Q: The target is a glycosyltransferase family 2 protein from Hyphomicrobiales.

Target sequence: MADRAAMGTWMQKTGMQRKTASDRGERISVVIPAFNAEKYLAEAIGSVRRQSFPAAEIVVVDDGSTDRTAEIAKRFSGVTYVRQANAGVAAALNHGVRVARGDLIAFLSADDIWCDDKLALQRAALEGAASRLVFGHMLHFLSPELAPEEARGLVCPPDPMPAFSAGTMLTRLDTFRGIGELNETFAVGEFMDWYGRARDAGAEIVMLDAVVSRRRVHLGNQSTKALRQKSYAPVLKALIDRRRAAKTT

Starting nanobody, numbered sequentially along the chain: EVQLVESGGGVVQPGGSLRLSCAASGFTFRYYNMEWVRQAPGKGPEWVSSINAYGDTTLYADSVKGRFTISRDNSKNTLYLQMNSLRPEDTALYYCARGLPGGDEPSPGFGDYSSQGTLVTVSS

Co-folded model of the target and the binder:
Amino acid sequence: MADRAAMGTWMQKTGMQRKTASDRGERISVVIPAFNAEKYLAEAIGSVRRQSFPAAEIVVVDDGSTDRTAEIAKRFSGVTYVRQANAGVAAALNHGVRVARGDLIAFLSADDIWCDDKLALQRAALEGAASRLVFGHMLHFLSPELAPEEARGLVCPPDPMPAFSAGTMLTRLDTFRGIGELNETFAVGEFMDWYGRARDAGAEIVMLDAVVSRRRVHLGNQSTKALRQKSYAPVLKALIDRRRAAKTT
Amino acid sequence: EVQLVESGGGVVQPGGSLRLSCAASGFTFRYYNMEWVRQAPGKGPEWVSSINAYGDTTLYADSVKGRFTISRDNSKNTLYLQMNSLRPEDTALYYCARGLPGGDEPSPGFGDYSSQGTLVTVSS
């Protein structure tokens, strides 16, 4: 279903069938990249299963975990579990997109939690659009197992804020594939690079006011953040080069 | 309506220092990544520096790294660029730009340039 508008028009002209949610291509694939995610993966999967508009499939992509991640993912009936050699979050997301069979695609980090009506709200905002990316607001929370002294050193903003991330996005699978894969050579900034390509391709951006995701603040975030600060140079060059090329075209 | 007003430019000798300011209004400043962009005479825009919404992650172009410092004061809705060890090639119109919201990571190269900027001239 690469062209939903054309499909809808074709079906209406024939008069043979009433359009339904399935005929409009509204089956949602959810991809959860996981690496050593034993602490939080069950809650992440649970938040997808609690959605008021159900996901058609949940794909957990295990990026070479050495802890109980595989065991935890396999406990859930209806979850598609795939494993890869450790290759980073971009590679895991791309793998999930290749396996996905839905009409729409959404992503969830294994340490975050979705709000119960994320998919319902975003599906409604996406309806009727061919090249639309729907985002929403995010609310941070301190992970409840943190000791007070551990929490004191962490940044946990108290207000919801708009967020452009893979974890807050819903879009059509054929739109995502048409923009192309995440660049797997980026250790950080892979979604920012992808988002830049989407904007240059003319994608319509919608930001819902509703909080759609809760971002977990925990000690693992701190270690990853320091690594990310060191690795931005390749993404920066890619973004700047593409902005210059777009202006000359 | 989003407004970004730059100030602090001027004429300075090589090796000198200037501090640019950008006063923001019309949007929730603390939600947005911010950046500085400059345009030298006869050249296209050049990205200079970016800072995330929280103010704890900064990025710099190689040409200014170690000499320029970006910072922000979210209580005053103000973005800053401290420019030290200025060189003639730093001569440009400098303007700030609002990046993407989302906070954790800077969004270099996404800034919109709708302001008039502030002129920095480095000459002997």

A: Every structure and binding outcome here is a prediction, not a measurement.

Q: Does the binder's Tyr31Ser+Tyr54Asn mutant represent an improvement in binding?

A: No, a predicted regression. Tyr31 originally hydrogen-bonds to the backbone of target Pro160 and rests against Met161 and Pro162, while Tyr54 hydrogen-bonds to target His140 and covers Val155, Pro157 and Met161. The mutant cannot be placed reliably. Small polar side chains probably cover this hydrophobic loop poorly, though this pair cannot separate the two effects.

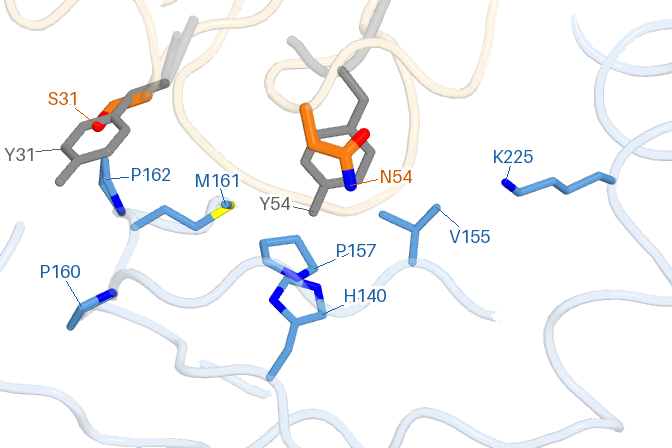
Tyr31Ser+Tyr54Asn, with old side chains gray, new ones orange, and target residues, including His140, Pro157 and Met161, blue. Dashes in these pictures mark polar contacts in a single prediction; some don't hold up in repeat predictions, and the text doesn't count them.

Q: Does Gly109Ala help or hurt?

A: It is predicted to hurt. The backbone of binder Gly109 hydrogen-bonds to target Arg243, and with alanine the binding arrangement becomes uncertain. That bond may depend on a backbone shape or close approach that suits glycine.

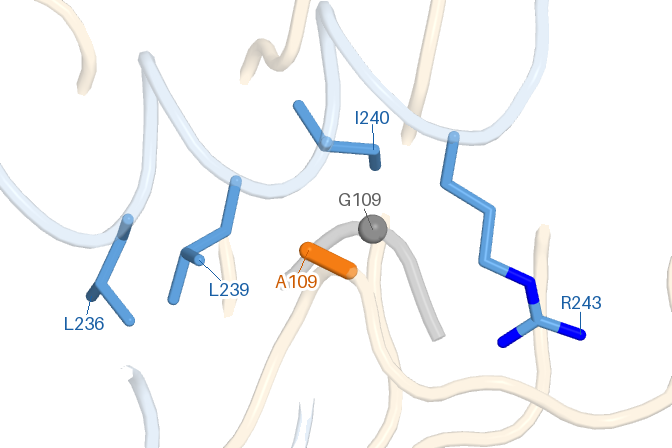
Gly109Ala beside target Leu236, Leu239 and Arg243.

Q: Is it true that Pro106Trp would leave binding unaffected?

A: No, predicted binding drops. Binder Pro106 only grazes target Tyr232, and the mutant has no dependable placement, so contacts explain little. Proline's rigid ring may help shape the binder's long loop.

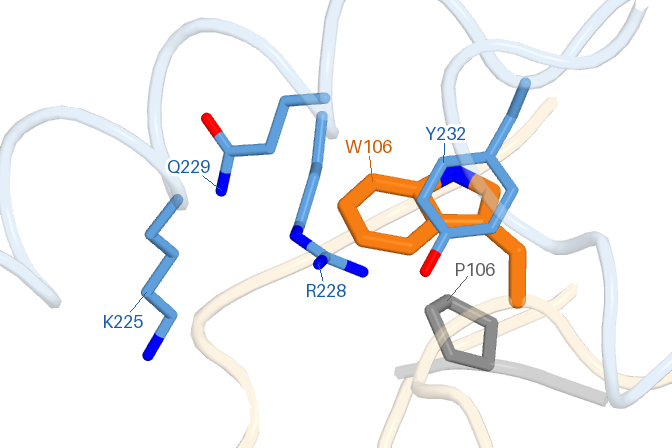
Pro106Trp, overlaid on the earlier design's pose, near target Arg228, Gln229 and Tyr232.

Q: What would you expect Pro101Trp+Gly109Trp to do to binding strength?

A: Probably weaken it greatly. Binder Pro101 sits against target Pro162 and Phe164, and Gly109 bonds to target Arg243. No convincing complex emerges with the tryptophans. Their bulk may not fit, but neither can be blamed individually.

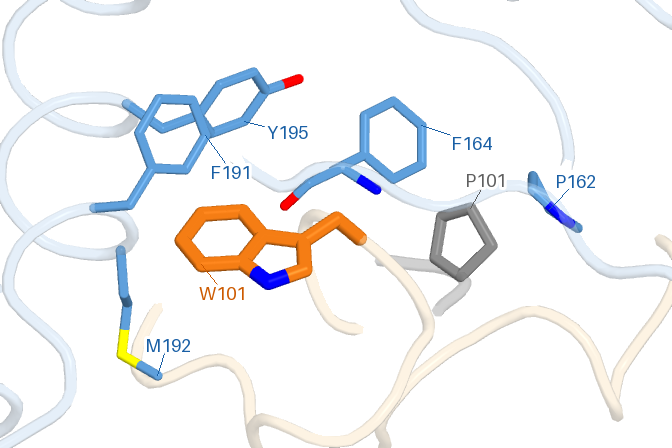
Pro101Trp among target Pro162, Phe164 and Met192.

Q: Does Leu100Phe improve or worsen binding?

A: It worsens predicted binding sharply. Binder Leu100 nestles against a hydrophobic patch of target Phe164, Met192 and Tyr195, whereas the mutant's position is unresolved. Phenylalanine is also hydrophobic, so the trouble may be its larger, flatter shape.

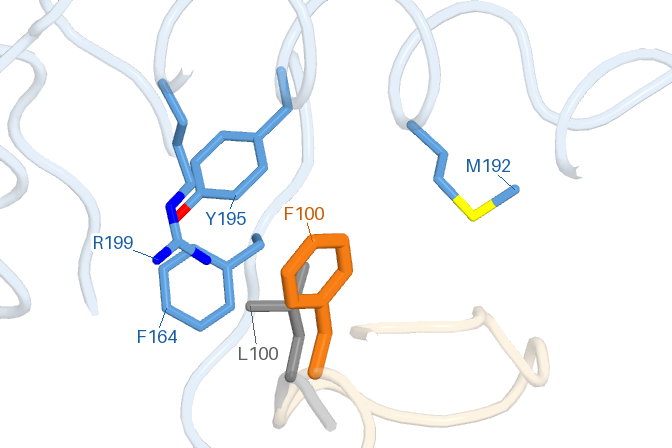
Leu100Phe with target Phe164, Met192 and Tyr195.

Q: What does Leu100Tyr do to affinity?

A: It lowers predicted affinity steeply. Again, no trustworthy arrangement replaces leucine's contacts with that patch. Both aromatic substitutions fare badly, suggesting that the ring matters more than tyrosine's hydroxyl.

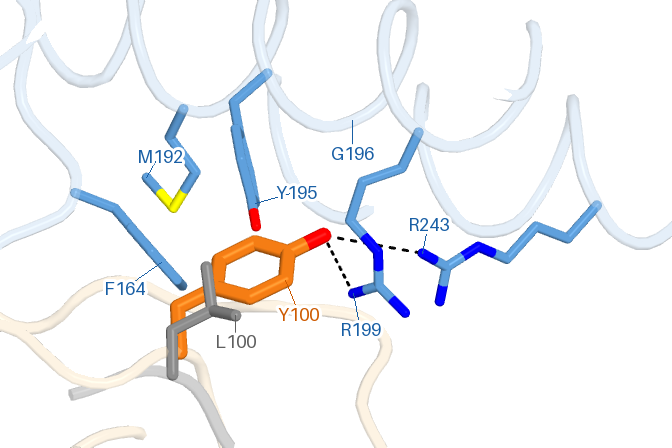
Leu100Tyr with target Phe164, Met192, Tyr195 and Arg199.

Q: Is the Phe110Gly mutant an improvement?

A: No, a large predicted regression, so the starting nanobody remains the best design so far. Binder Phe110 lies across target Met192, Tyr195, Gly196, Arg199 and Leu239. The mutant finds no clear seat, plausibly because glycine removes a broad hydrophobic anchor and loosens the loop.

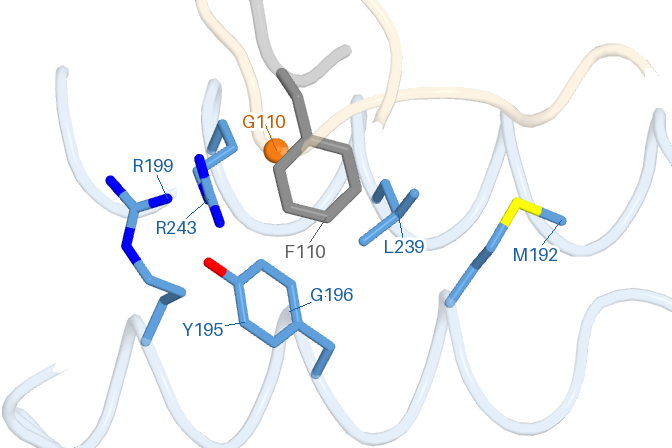
Phe110Gly near target Met192, Tyr195, Arg199 and Leu239.

Q: Does Gly102Phe help or hurt?

A: It helps greatly in the prediction, and this mutant becomes the best design so far. Binder Gly102 makes a backbone-to-backbone hydrogen bond with target Pro162. Phenylalanine instead presses against target Phe164, Met192 and Tyr195, probably burying hydrophobic surface that glycine cannot reach. A ring thus appears to suit this patch from position 102, though not from 100.

Elsewhere, binder Pro101 gains a backbone hydrogen bond with target Phe164, and binder Arg30 gains packing against target Asp159 and a hydrogen bond to the Pro160 backbone. Binder Glu105 loses its salt bridge with target Arg228.

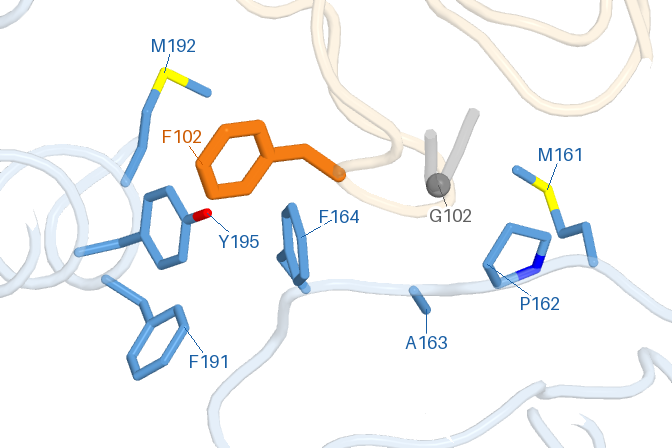
Gly102Phe among target Pro162, Phe164, Met192 and Tyr195.

Q: Would adding Pro106Leu leave binding unaffected?

A: No, predicted binding falls a long way. Both proline and leucine lean on target Tyr232 here. Binder Arg30 trades its bond to target Pro160 for a salt bridge with Asp159, and binder Glu105 regains its bridge with target Arg228. These shifts do not explain so large a loss. Since tryptophan also fares worse, proline's backbone constraint may be what counts.

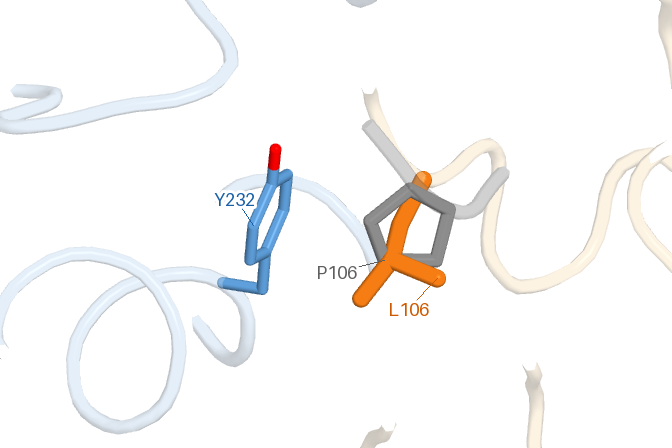
Pro106Leu beside target Tyr232.

Q: What, if anything, would you expect from Asp104Leu?

A: Much weaker predicted binding. Binder Asp104 hydrogen-bonds to target His140 and lies against Arg215, forming a salt bridge. Leucine can make neither polar interaction, and the mutant's placement is uncertain. This spot on the target's strands seems to need a negatively charged partner.

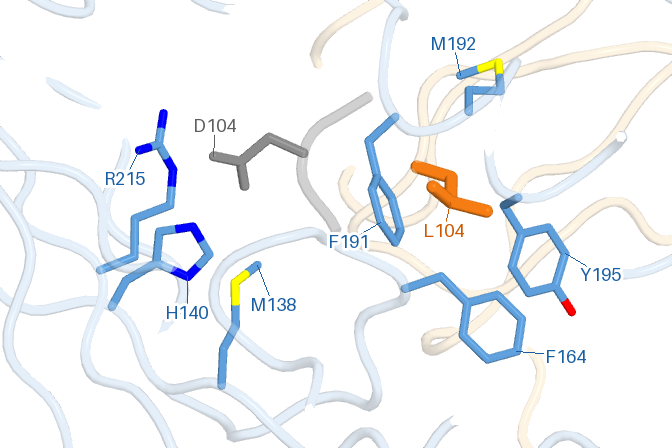
Asp104Leu, overlaid on the earlier design's pose, with target His140, Phe164 and Arg215.

Q: Can you tell me whether Thr57Ile improves or worsens binding?

A: It improves predicted binding and joins Gly102Phe in the best design so far. Binder Thr57 scarcely reaches target Lys225, whereas isoleucine rests against target Arg228, which also recovers its salt bridge with binder Glu105. Arginine has a hydrocarbon stem beneath its charged tip, which may suit a nonpolar neighbor.

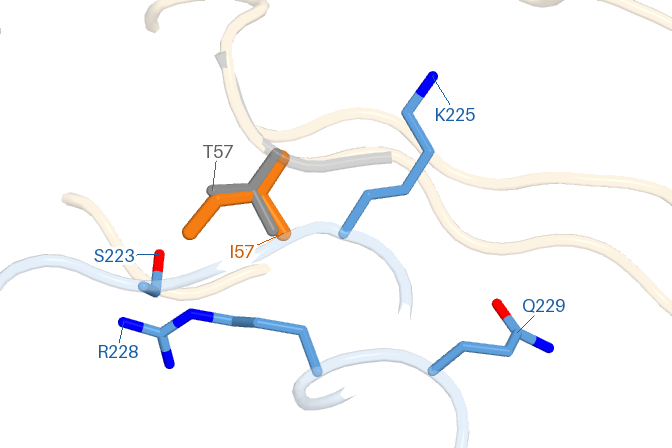
Thr57Ile near target Lys225, Arg228 and Gln229.

Q: What does Tyr54Asn do to affinity as a single substitution?

A: It lowers computed affinity greatly. Binder Tyr54 now hydrogen-bonds to target His140 and fits against His140, Pro157 and Met161. With asparagine, no reliable complex appears. Asparagine can form hydrogen bonds, but probably lacks the reach and broad ring surface needed here.

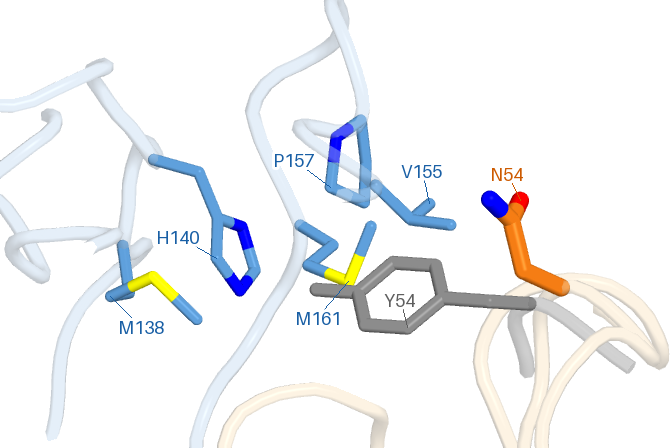
Tyr54Asn with target His140, Pro157 and Met161.

Q: Does the Leu59Gly mutant represent an improvement?

A: No, a major predicted regression. Binder Leu59 contacts Gln229 and Tyr232 in a helical part of the target, and the mutant's binding position is unclear. Removing the side chain likely takes away support at that surface.

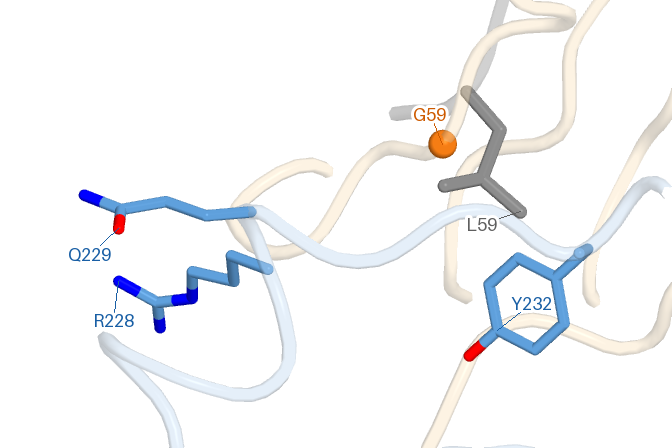
Leu59Gly beside target Arg228, Gln229 and Tyr232.

Q: Does Asp56Gly help or hurt?

A: Neither; predicted binding is about the same, and the substitution is not kept. Binder Asp56 touches target Val155, while glycine just brushes target Arg228, which loses its salt bridge with binder Glu105. Neither the aspartate nor that bridge seems essential.

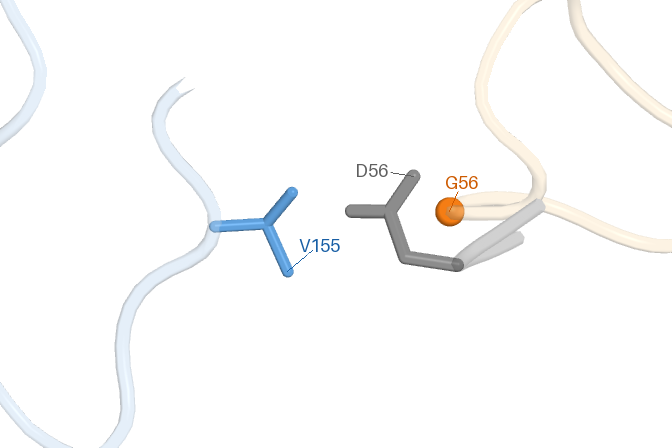
Asp56Gly near target Val155.

Q: Is it true that Tyr31Phe+Gly111Tyr would leave binding unaffected?

A: No, predicted binding rises, and both substitutions are kept. Binder Phe31 retains tyrosine's contacts with target His137, Met161 and Pro162, suggesting that the hydroxyl is dispensable. Binder position 111 has no consistent target contact before or after.

Other packing shifts: binder Asp104 gains contact with target His140, binder Glu105 with target Tyr232, and binder Ser107 replaces Pro108 against target Met192. Glu105 also loses its bridge to target Arg228. The long loop may settle more favorably, but neither substitution can take the credit alone.

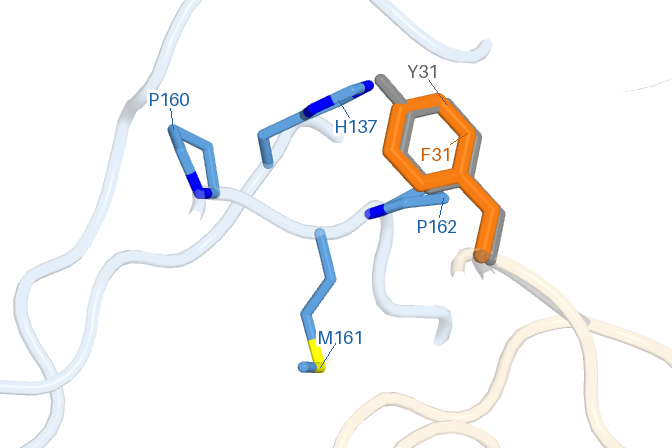
Tyr31Phe with target His137, Met161 and Pro162.

Q: Which design is best overall?

A: The one carrying Tyr31Phe+Thr57Ile+Gly102Phe+Gly111Tyr. It is predicted to bind far better than the start, with a confidently modelled interface.

Its sequence: EVQLVESGGGVVQPGGSLRLSCAASGFTFRFYNMEWVRQAPGKGPEWVSSINAYGDITLYADSVKGRFTISRDNSKNTLYLQMNSLRPEDTALYYCARGLPFGDEPSPGFYDYSSQGTLVTVSS

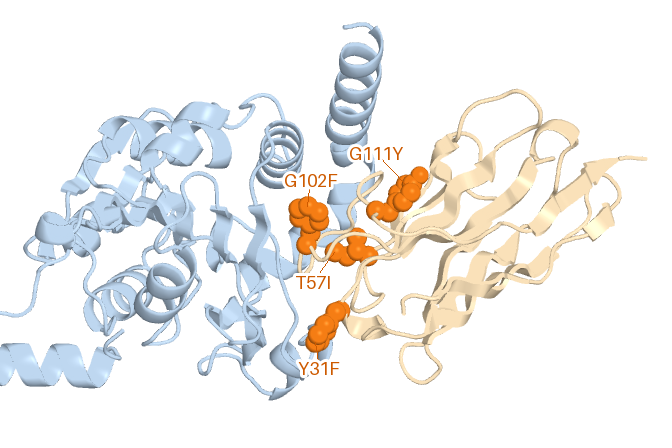
The whole final complex, with the target pale blue, the binder pale orange, and side chains that differ from the start as orange spheres.

Q: What does this target want from a binder?

A: The predictions favor well-fitted hydrophobic cover around target Phe164, Met192 and Tyr195, supplied by binder Leu100, Pro101, Phe102 and Phe110. Phenylalanine at 102 brings the largest gain. They also favor aromatic rings at binder positions 31 and 54 against the target loop from Val155 to Pro162, and leucine at 59 against target Gln229 and Tyr232. Isoleucine is preferred to threonine at binder position 57, although its contact with target Arg228 is not evident in the final interface.

The favored polar contacts join binder Asp104 to target His140 and Arg215, and the binder's Gly109 backbone to target Arg243. By contrast, the salt bridge between binder Glu105 and target Arg228 comes and goes without tracking the outcome.

On the binder, the predictions argue against phenylalanine or tyrosine at 100, shrinking Tyr54, Leu59 or Phe110, making Asp104 hydrophobic, and replacing Pro106 or Gly109, which may hold the long loop in shape.